# A nanobody interface with a bacterial HEPN domain-containing protein

The target is a bacterial HEPN domain-containing protein: MRDETVEWITQAEYDIDTAQAMFDAGRYIYSVFMSHLAIEKSLKAMVVEYLGEAPPKTHNLIYLLKLCKVELSDSQVRFIAQLNTAAVAIRYPDELKILIEQYPSSIAEKYLENAREVVKCLKQKAN

The starting nanobody, numbered sequentially rather than by an antibody scheme, is: QVQLVESGGGLVQPGGSLRLSCAASRSLSSFEFVGWYRQAPGKERESVASHARNEPPKYADSVKGRFTISRDNAKNTVYLQMNSLKPEDTAVYYCTTFSFLRMSVSWGQGTQVTVSS

Co-folded model of the target and the binder:
């Protein structure tokens, strides 16, 4: 792995740990958003490793996934698409109390565990 | 990015009080989430208190009624008022902030709180 790739992955793993901390505090929408940041940084690591270029300044996970051309399972790709949409809604909610109700602990737990597995999978593919 | 500096820790007797401060290098009004976490030796980090934008504060069951989180946006400072301290409150206390605008999380270096006679 390139040194920059290792740094992006290290930060992605730190974000997963932070997502867990927010989940443990009962702050589920922030846990979901930290899960998004972890995936974003791990995909940026793949852009650096496979293309040898600085990753674009974007938060769009689908764009990053297409750019790095990494193969993930169909379920992981669908999860990334769901997460990409969720992060936008969390950042720009129409009504915060309604948004919070859409992300109970059961949903946030799934997002966190799926994000942990994707980060793990992408780290392995960088080796 | 955003730097956070905790202060106000120290040694205090059981039943005593401390007020922790967390000074932010950027305006607190830009943060959606501020929180206090603690880690005792050999234990996992745990949530103590948090305040999210447009939500009431949340507290760990072990500190409810004793601890109060607050913030002063004019001073860019988050506070944790800790009353009726117990030996089990001994830990390093960390503050954290989260900003959607900056797409970033920040953690402070921590401040030691020791509750002992």
């Amino acid at each position: 792995m390139r040194d920059e790739t290792v740094e992006w992955i290290t930060q992605a793993e730190y974000d997963i740990d932070t997502a867990q901390a927010m989940f443990d505090a009962g702050r589920y929408i922030y846990s979901v958003f930290m899960s998004h940041l972890a995936i974003e940084k791990s995909l940026k690591a793949m852009v650096v490793e496979y293309l040898g270029e600085a990753p674009p300044k974007t938060h769009n996970l689908i764009y990053l996934l297409k750019l790095c051309k990494v193969e993930l399972s169909d379920s992981q790709v669908r999860f990334i698409a769901q997460l990409n949409t969720a992060a936008v809604a969390i950042r720009y909610p129409d009504e915060l109390k309604i948004l919070i109700e859409q992300y109970p602990s059961s949903i946030a737990e799934k997002y966190l565990e799926n994000a942990r597995e994707v980060v793990k999978c992408l780290k392995q593919k960088a080796n | 990015q955003v730097q956070l500096v905790e202060s106000g820790g120290g040694l205090v007797q059981p039943g005593g009080s401390l007020r922790l401060s967390c000074a932010a290098s950027r305006s607190l009004s830009s943060f959606e989430f501020v929180g206090w976490y603690r880690q005792a030796p050999g234990k996992e980090r745990e949530s103590v208190a948090s305040h999210a934008r447009n939500e009431p504060p949340k507290y760990a069951d072990s500190v409810k009624g004793r601890f109060t989180i607050s913030r002063d946006n004019a001073k860019n400072t988050v506070y944790l008022q800790m009353n009726s301290l117990k030996p089990e409150d001994t830990a390093v206390y960390y503050c954290t902030t989260f900003s959607f605008l900056r797409m970033s999380v920040s953690w402070g270096q921590g401040t030691q709180v020791t509750v002992s006679s």

Every structure and outcome here reflects a computed prediction of the interface, not a measurement at the bench.

## CDR3 and the edge of CDR2

The first variant carries Phe98Lys in CDR3, and computed binding falls steeply. In the starting nanobody, Phe98 sits among the target's Met22, Tyr30, Phe33 and Met34, a patch of aromatic and sulfur-containing side chains on helices. With lysine there, no reliable complex is predicted. The likely trouble is that the patch loses a matching ring and receives a charge that is costly to take out of water.

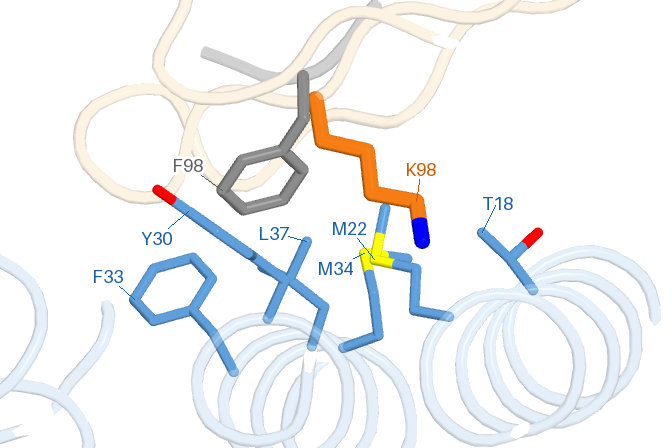
Phe98Lys is overlaid on the earlier pose, with the old side chain in gray, the new one in orange and target residues, including Met22, Tyr30, Phe33 and Met34, in blue. The close-ups each come from a single predicted structure, whose polar contacts are dashed; the text counts only contacts that most of the models share.

Pairing Lys58Val in CDR2 with Val105Ala in CDR3 sends computed binding up. Lys58 donates a hydrogen bond to the backbone of target Gly26, but it also holds a positive charge near target Arg27. Valine gives up the bond and stays against the arginine without that repulsion. Ala105 touches target Thr18 and Met34 just as valine does, and framework Trp107 gains a backbone hydrogen bond to target Tyr14. Charge relief and a closer fit are both plausible, though the replacements cannot be credited separately. This variant becomes the parent sequence, on which further changes are made.

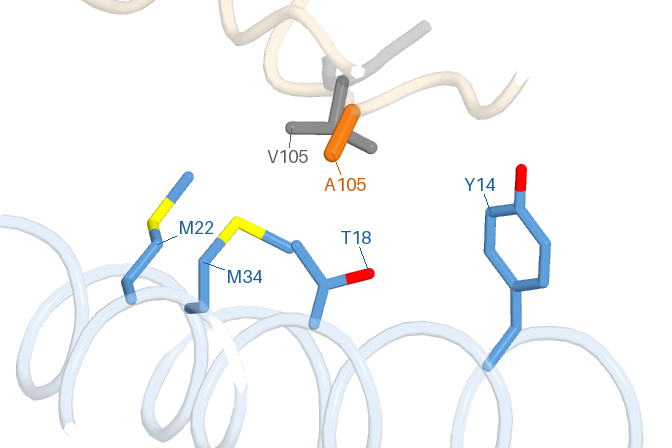
Val105Ala is shown with target Tyr14, Thr18, Met22 and Met34.

With Ala52Val in CDR2 and Met103Arg in CDR3, computed binding goes down. Val52 keeps alanine's neighbors, target Arg27 and Tyr30. Met103 lies against target Phe33, Leu37, His59 and Arg91, whereas the arginine retains Leu37 and His59, hydrogen-bonds to the latter and forms a salt bridge with target Glu40. It also comes close to the like charge of Arg91. Elsewhere, the binder's Glu32 leaves target Tyr30, Pro56 loses its backbone hydrogen bond to target Arg27, and Phe100 parts from target Arg91. This pair alone cannot show which replacement is responsible, and the parent sequence stands.

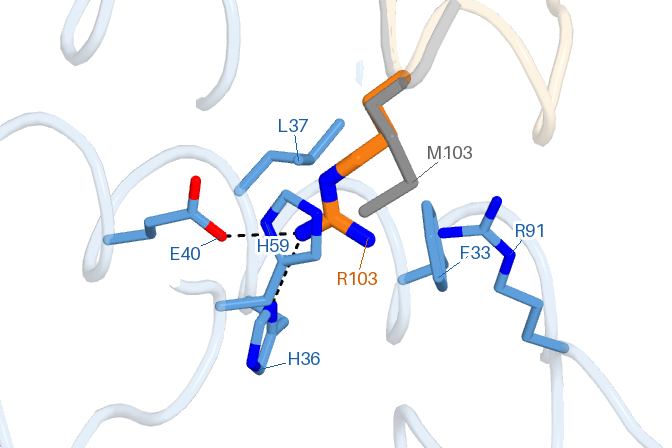
Met103Arg appears among target Phe33, His36, Leu37, Glu40, His59 and Arg91.

## Around target Arg27 and Tyr30

The next variant combines Glu55Gln in CDR2 with Phe100Tyr and Met103Val in CDR3, and computed binding drops sharply. In the parent sequence, Glu55 forms a salt bridge with target Arg27 and touches target Ile100, while the binder's Phe100 rests against target Tyr30, Phe33, Ile90 and Arg91. Glutamine removes the charge, tyrosine adds a hydroxyl, and valine shortens the reach of position 103. Any of these could matter, but the variant has no dependable placement from which to read new contacts.

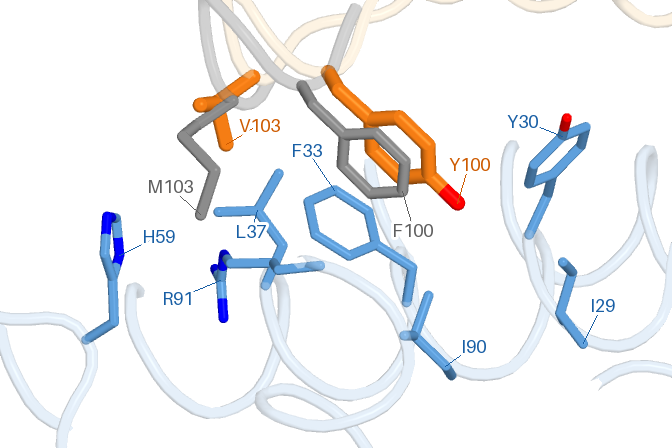
Phe100Tyr and Met103Val are drawn with target residues including Tyr30, Phe33, Leu37, His59, Ile90 and Arg91.

Ser50Leu with Glu55Asp, both in CDR2, takes computed binding far down. Ser50 hydrogen-bonds to target Arg27 through both backbone and side chain, and leucine puts a bulky hydrocarbon where the hydroxyl was. Aspartate preserves the charge at 55 but is one methylene shorter, perhaps too short for the salt bridge. The prediction settles on no convincing complex, possibly because both changes disturb the hold on the same arginine.

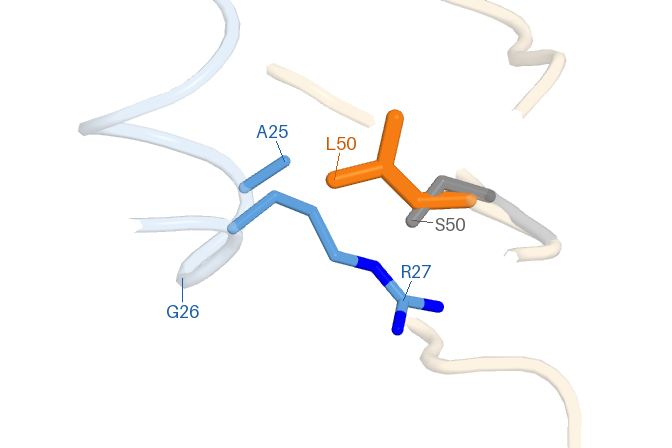
Ser50Leu is superimposed on the earlier pose beside target Ala25, Gly26 and Arg27.

Another CDR2 pair, His51Leu and Glu55Arg, lowers computed binding by a wide margin. His51 only grazes target Arg27, so it has little direct contact to lose, although it may help shape the loop. Glu55Arg turns that arginine's salt-bridge partner into another positive charge. The reversal is the more obvious suspect, but with two changes and an uncertain docking, that is only an inference.

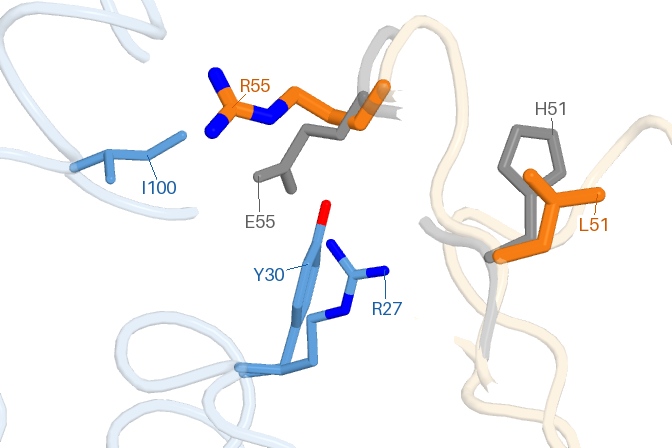
Glu55Arg and His51Leu are laid over the earlier pose with target Arg27, Tyr30 and Ile100.

When Glu55Arg is made alone, computed binding again goes down a long way. The nanobody has no well-defined position on the target, so the reversal is sufficient without His51Leu. Every variant so far that alters Glu55 fares badly, which fits a need for a carboxylate long enough to reach target Arg27, although only arginine is tested in isolation.

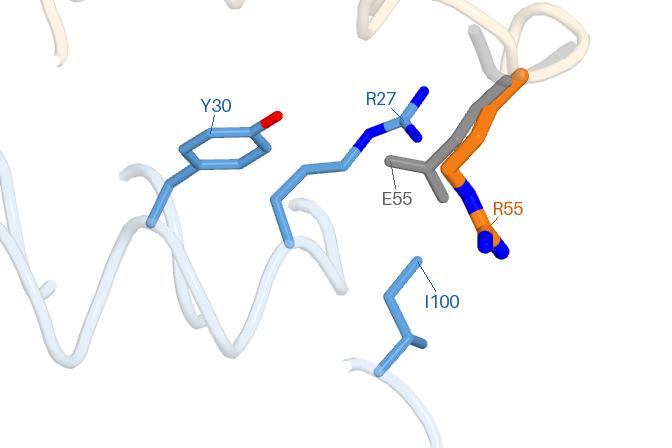
Glu55Arg alone is placed on the earlier pose near target Arg27, Tyr30 and Ile100.

Ala52Thr, a single replacement in the same loop, brings a large fall in computed binding. The alanine methyl tucks against target Arg27 and Tyr30, and threonine adds both a branch and a hydroxyl close to the backbone. No trustworthy arrangement emerges to show the new contacts, but a shortage of room is a reasonable reading.

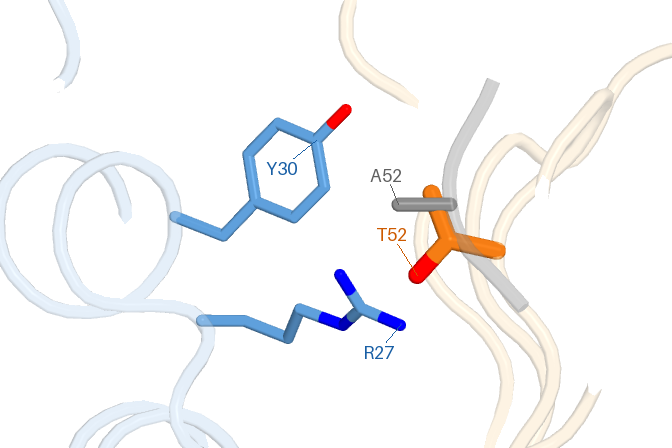
Ala52Thr is shown next to target Arg27 and Tyr30.

For Pro56Lys in CDR2 together with Phe100Tyr in CDR3, computed binding is far lower than for the parent sequence. The backbone of Pro56 accepts a hydrogen bond from target Arg27, and lysine could loosen that stretch while bringing a positive charge nearby. Tyrosine at 100 would have to fit its hydroxyl into the largely nonpolar surroundings of target Tyr30, Phe33 and Ile90. The complex is too uncertain to check either idea, and Phe100Tyr, seen only in combinations, cannot be blamed individually.

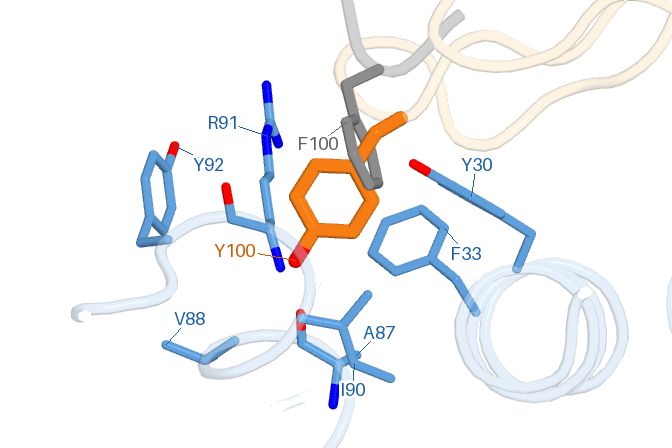
Phe100Tyr is overlaid on the earlier pose among target residues including Tyr30, Phe33, Ile90 and Arg91.

Ala52Leu on its own drives computed binding steeply down. The alanine's fit against target Arg27 and Tyr30 gives way to a complex that cannot be placed with confidence. Since nonpolar leucine suffers as polar threonine does, size is a likelier explanation than polarity. None of the variants in this section is carried forward.

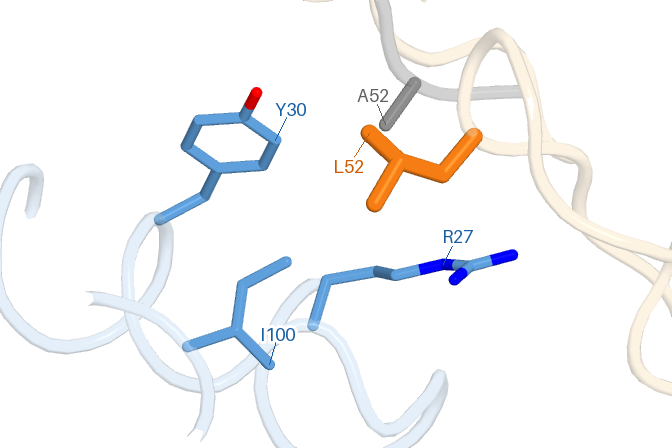
Ala52Leu is drawn with target Arg27 and Tyr30.

## CDR3 near target Glu40 and His59

Made by itself, Met103Arg raises computed binding greatly. Methionine offers only nonpolar contact with target Phe33, Leu37, His59 and Arg91. Arginine's long side chain still lies along Leu37 and His59, and it adds a salt bridge to target Glu40 and a hydrogen bond to His59. It appears to suit a site where a hydrophobic surface ends in polar partners, and this variant becomes the parent sequence.

The earlier pairing with Ala52Val differs from this variant only by the valine. That loss can therefore be traced to position 52, where a modest increase in bulk outweighs a large gain in CDR3.

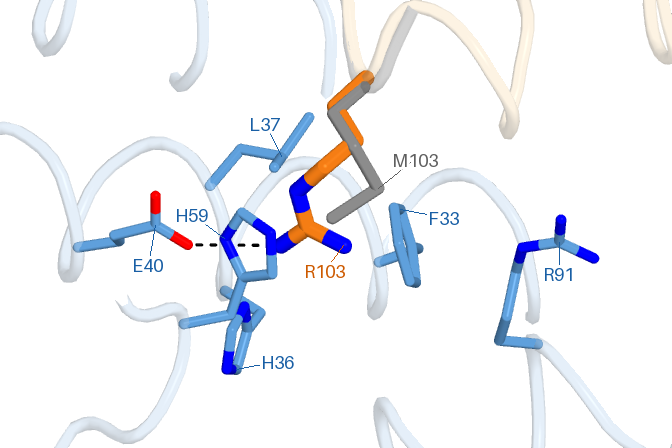
Met103Arg is seen with target Phe33, His36, Leu37, Glu40, His59 and Arg91.

## CDR1 and its neighbors around target Tyr30

A variant with Phe33Trp in CDR1 and Ala52Leu and Val58Arg in CDR2 shows a heavy drop in computed binding. The binder's Phe33 normally meets target Met22 and Arg27, and tryptophan needs more space there. Arg58 would restore a positive charge beside target Arg27. No credible docking is found, and since Ala52Leu is already damaging alone, the result says little about the other replacements.

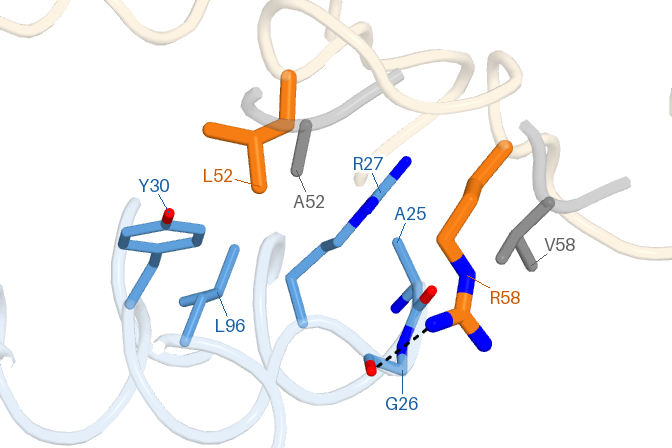
Val58Arg and Ala52Leu appear with target Ala25, Gly26, Arg27, Tyr30 and Leu96.

Combining Glu32Asp in CDR1 with Phe100Pro and Arg102Glu in CDR3 pushes computed binding far down. Asp32 fails to keep glutamate's contact with target Tyr30. Pro100 still reaches target Tyr30 and Phe33 but not Ile90 or Arg91, and position 102 has no consistent partner before or after. The binder's Arg103 gains a hydrogen bond to target His36, while Pro56 loses its bond to target Arg27. Exchanging a broad ring for a backbone-constraining proline seems the likeliest cause, though it is not isolated. The parent sequence is unchanged.

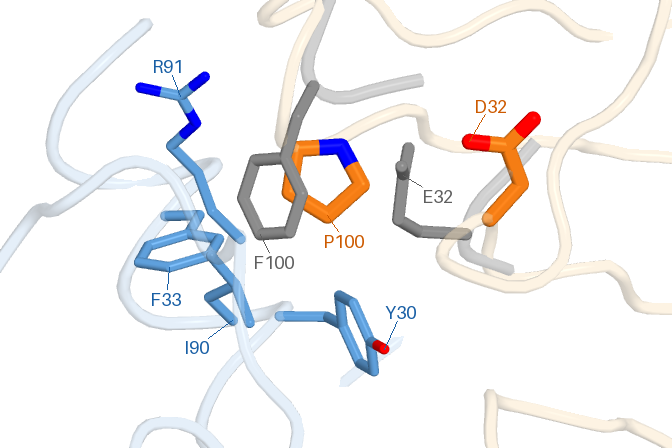
Phe100Pro and Glu32Asp are shown against target Tyr30, Phe33, Ile90 and Arg91.

Glu32Asp comes next with Pro57Leu in CDR2 and Leu101Arg in CDR3, and computed binding goes up. Here Asp32 stays against target Tyr30 and adds a backbone hydrogen bond to it. Position 57 only brushes target Arg27 as either residue, and Arg101 makes a glancing contact with target Arg91 where leucine has no lasting one. The binder's Phe98 also extends its contacts to target Leu37. The gain may come from a small resettling of the loops, since Asp32 behaves differently depending on the changes around it. All three replacements enter the parent sequence, with no individual credit.

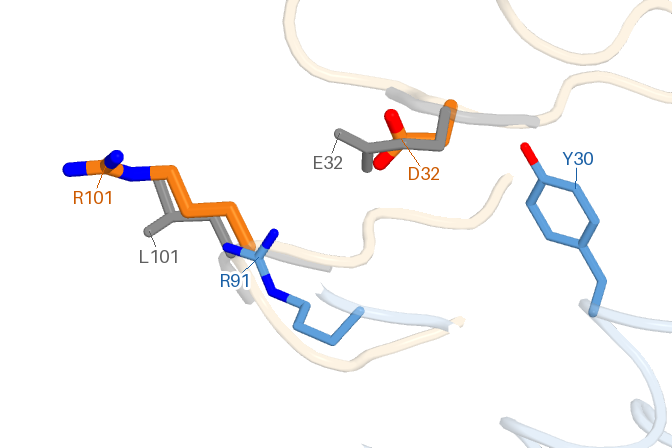
Glu32Asp and Leu101Arg are drawn with target Tyr30 and Arg91.

With Phe33Leu in CDR1 and Phe98Met in CDR3, computed binding declines. Leu33 keeps target Arg27 and Tyr30 but loses Met22, and Met98 keeps the hydrophobic patch except for target Leu37. The framework contacts shift too. Tyr37 loses its hydrogen bond to the backbone of target Ala21, and Ser47 leaves target Ala25. Arg45 trades its bond to the backbone of target Asp17 for hydrogen bonds to target Thr18 and the Tyr14 backbone. Both new side chains are hydrophobic, which suggests that ring shape or size matters at one or both positions. The phenylalanines stay.

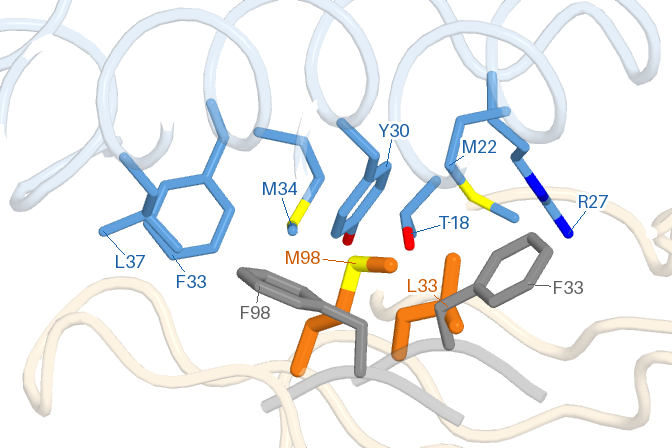
Phe98Met and Phe33Leu in the binder are shown with target residues including Met22, Arg27, Tyr30, Phe33, Met34 and Leu37.

The single CDR1 replacement Asp32Thr lowers computed binding. Threonine keeps both the backbone hydrogen bond and the close contact with target Tyr30, so the local interactions do not explain the result. The visible loss lies elsewhere, between the binder's Phe98 and target Leu37, and may reflect a subtle change in seating. Asp32 is retained.

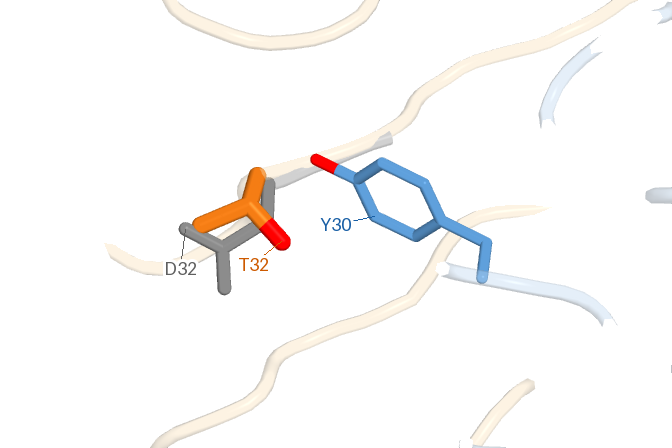
Asp32Thr is shown beside target Tyr30.

## The end of CDR3 and the helix bearing target Tyr14

Ala105Arg in CDR3 sends computed binding sharply down. Alanine sits against target Thr18 and Met34. Arginine keeps Met34, leans on target Tyr14, hydrogen-bonds to target Gln11 and forms a salt bridge with target Asp15, but it also approaches the positive charge of target Lys41. Further away, the binder's Asn54, Arg103 and Trp107 pick up contacts, while Arg45 loses its salt bridge and hydrogen bond to target Asp17 and Phe100 separates from target Arg91. The long, charged side chain probably shifts the nanobody at a cost that its new interactions do not repay, and alanine stays.

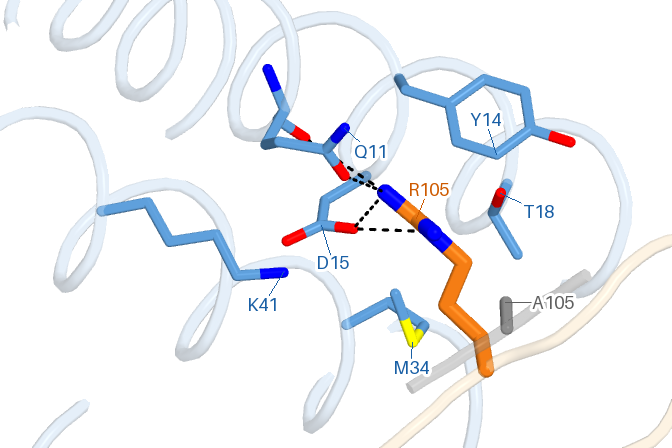
Ala105Arg is drawn among target Gln11, Tyr14, Asp15, Thr18, Met34 and Lys41.

## The interface as a whole

The highest-ranked variant carries Glu32Asp, Pro57Leu, Lys58Val, Leu101Arg, Met103Arg and Val105Ala. Its computed binding is far above that of the starting nanobody, and its interface is predicted with confidence.

Its sequence is: QVQLVESGGGLVQPGGSLRLSCAASRSLSSFDFVGWYRQAPGKERESVASHARNEPLVYADSVKGRFTISRDNAKNTVYLQMNSLKPEDTAVYYCTTFSFRRRSASWGQGTQVTVSS

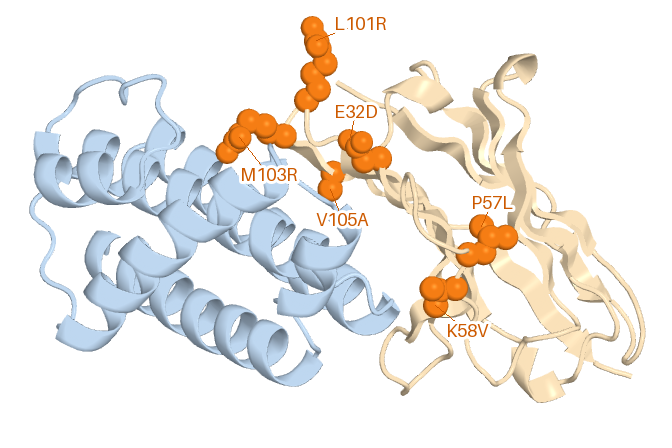
The whole final complex has the target in pale blue and the binder in pale orange, with side chains that differ from the start as orange spheres.

The predictions favor aromatic coverage of the target's hydrophobic helical face. The binder's Phe98 sits among target Met22, Tyr30, Phe33, Met34 and Leu37, supported by the binder's Phe33 and Phe100. Lysine at 98 is strongly disfavored, while the case for keeping the other rings rests on combined replacements. At the polar edge of this face, arginine at 103 reaches target Glu40 and His59 and gives the clearest computed gain from a single change.

Around target Arg27, the favored CDR2 has glutamate at 55 for the salt bridge and alanine at 52, and it retains the hydrogen bonds from Ser50 and Pro56. Extra bulk at 52 and a positive charge at 55 are the clearest things to avoid, and a neutral residue at 58 is probably preferable to a basic one. In CDR1, aspartate at 32 ranks above threonine beside target Tyr30.

The framework completes the predicted interface, with Tyr37, Arg45, Ser47 and Trp107 lying along the target helix from Tyr14 to Ala25. Next to them, the predictions favor a small side chain at 105 over a long, charged one, even when the larger residue offers new hydrogen bonds and a salt bridge.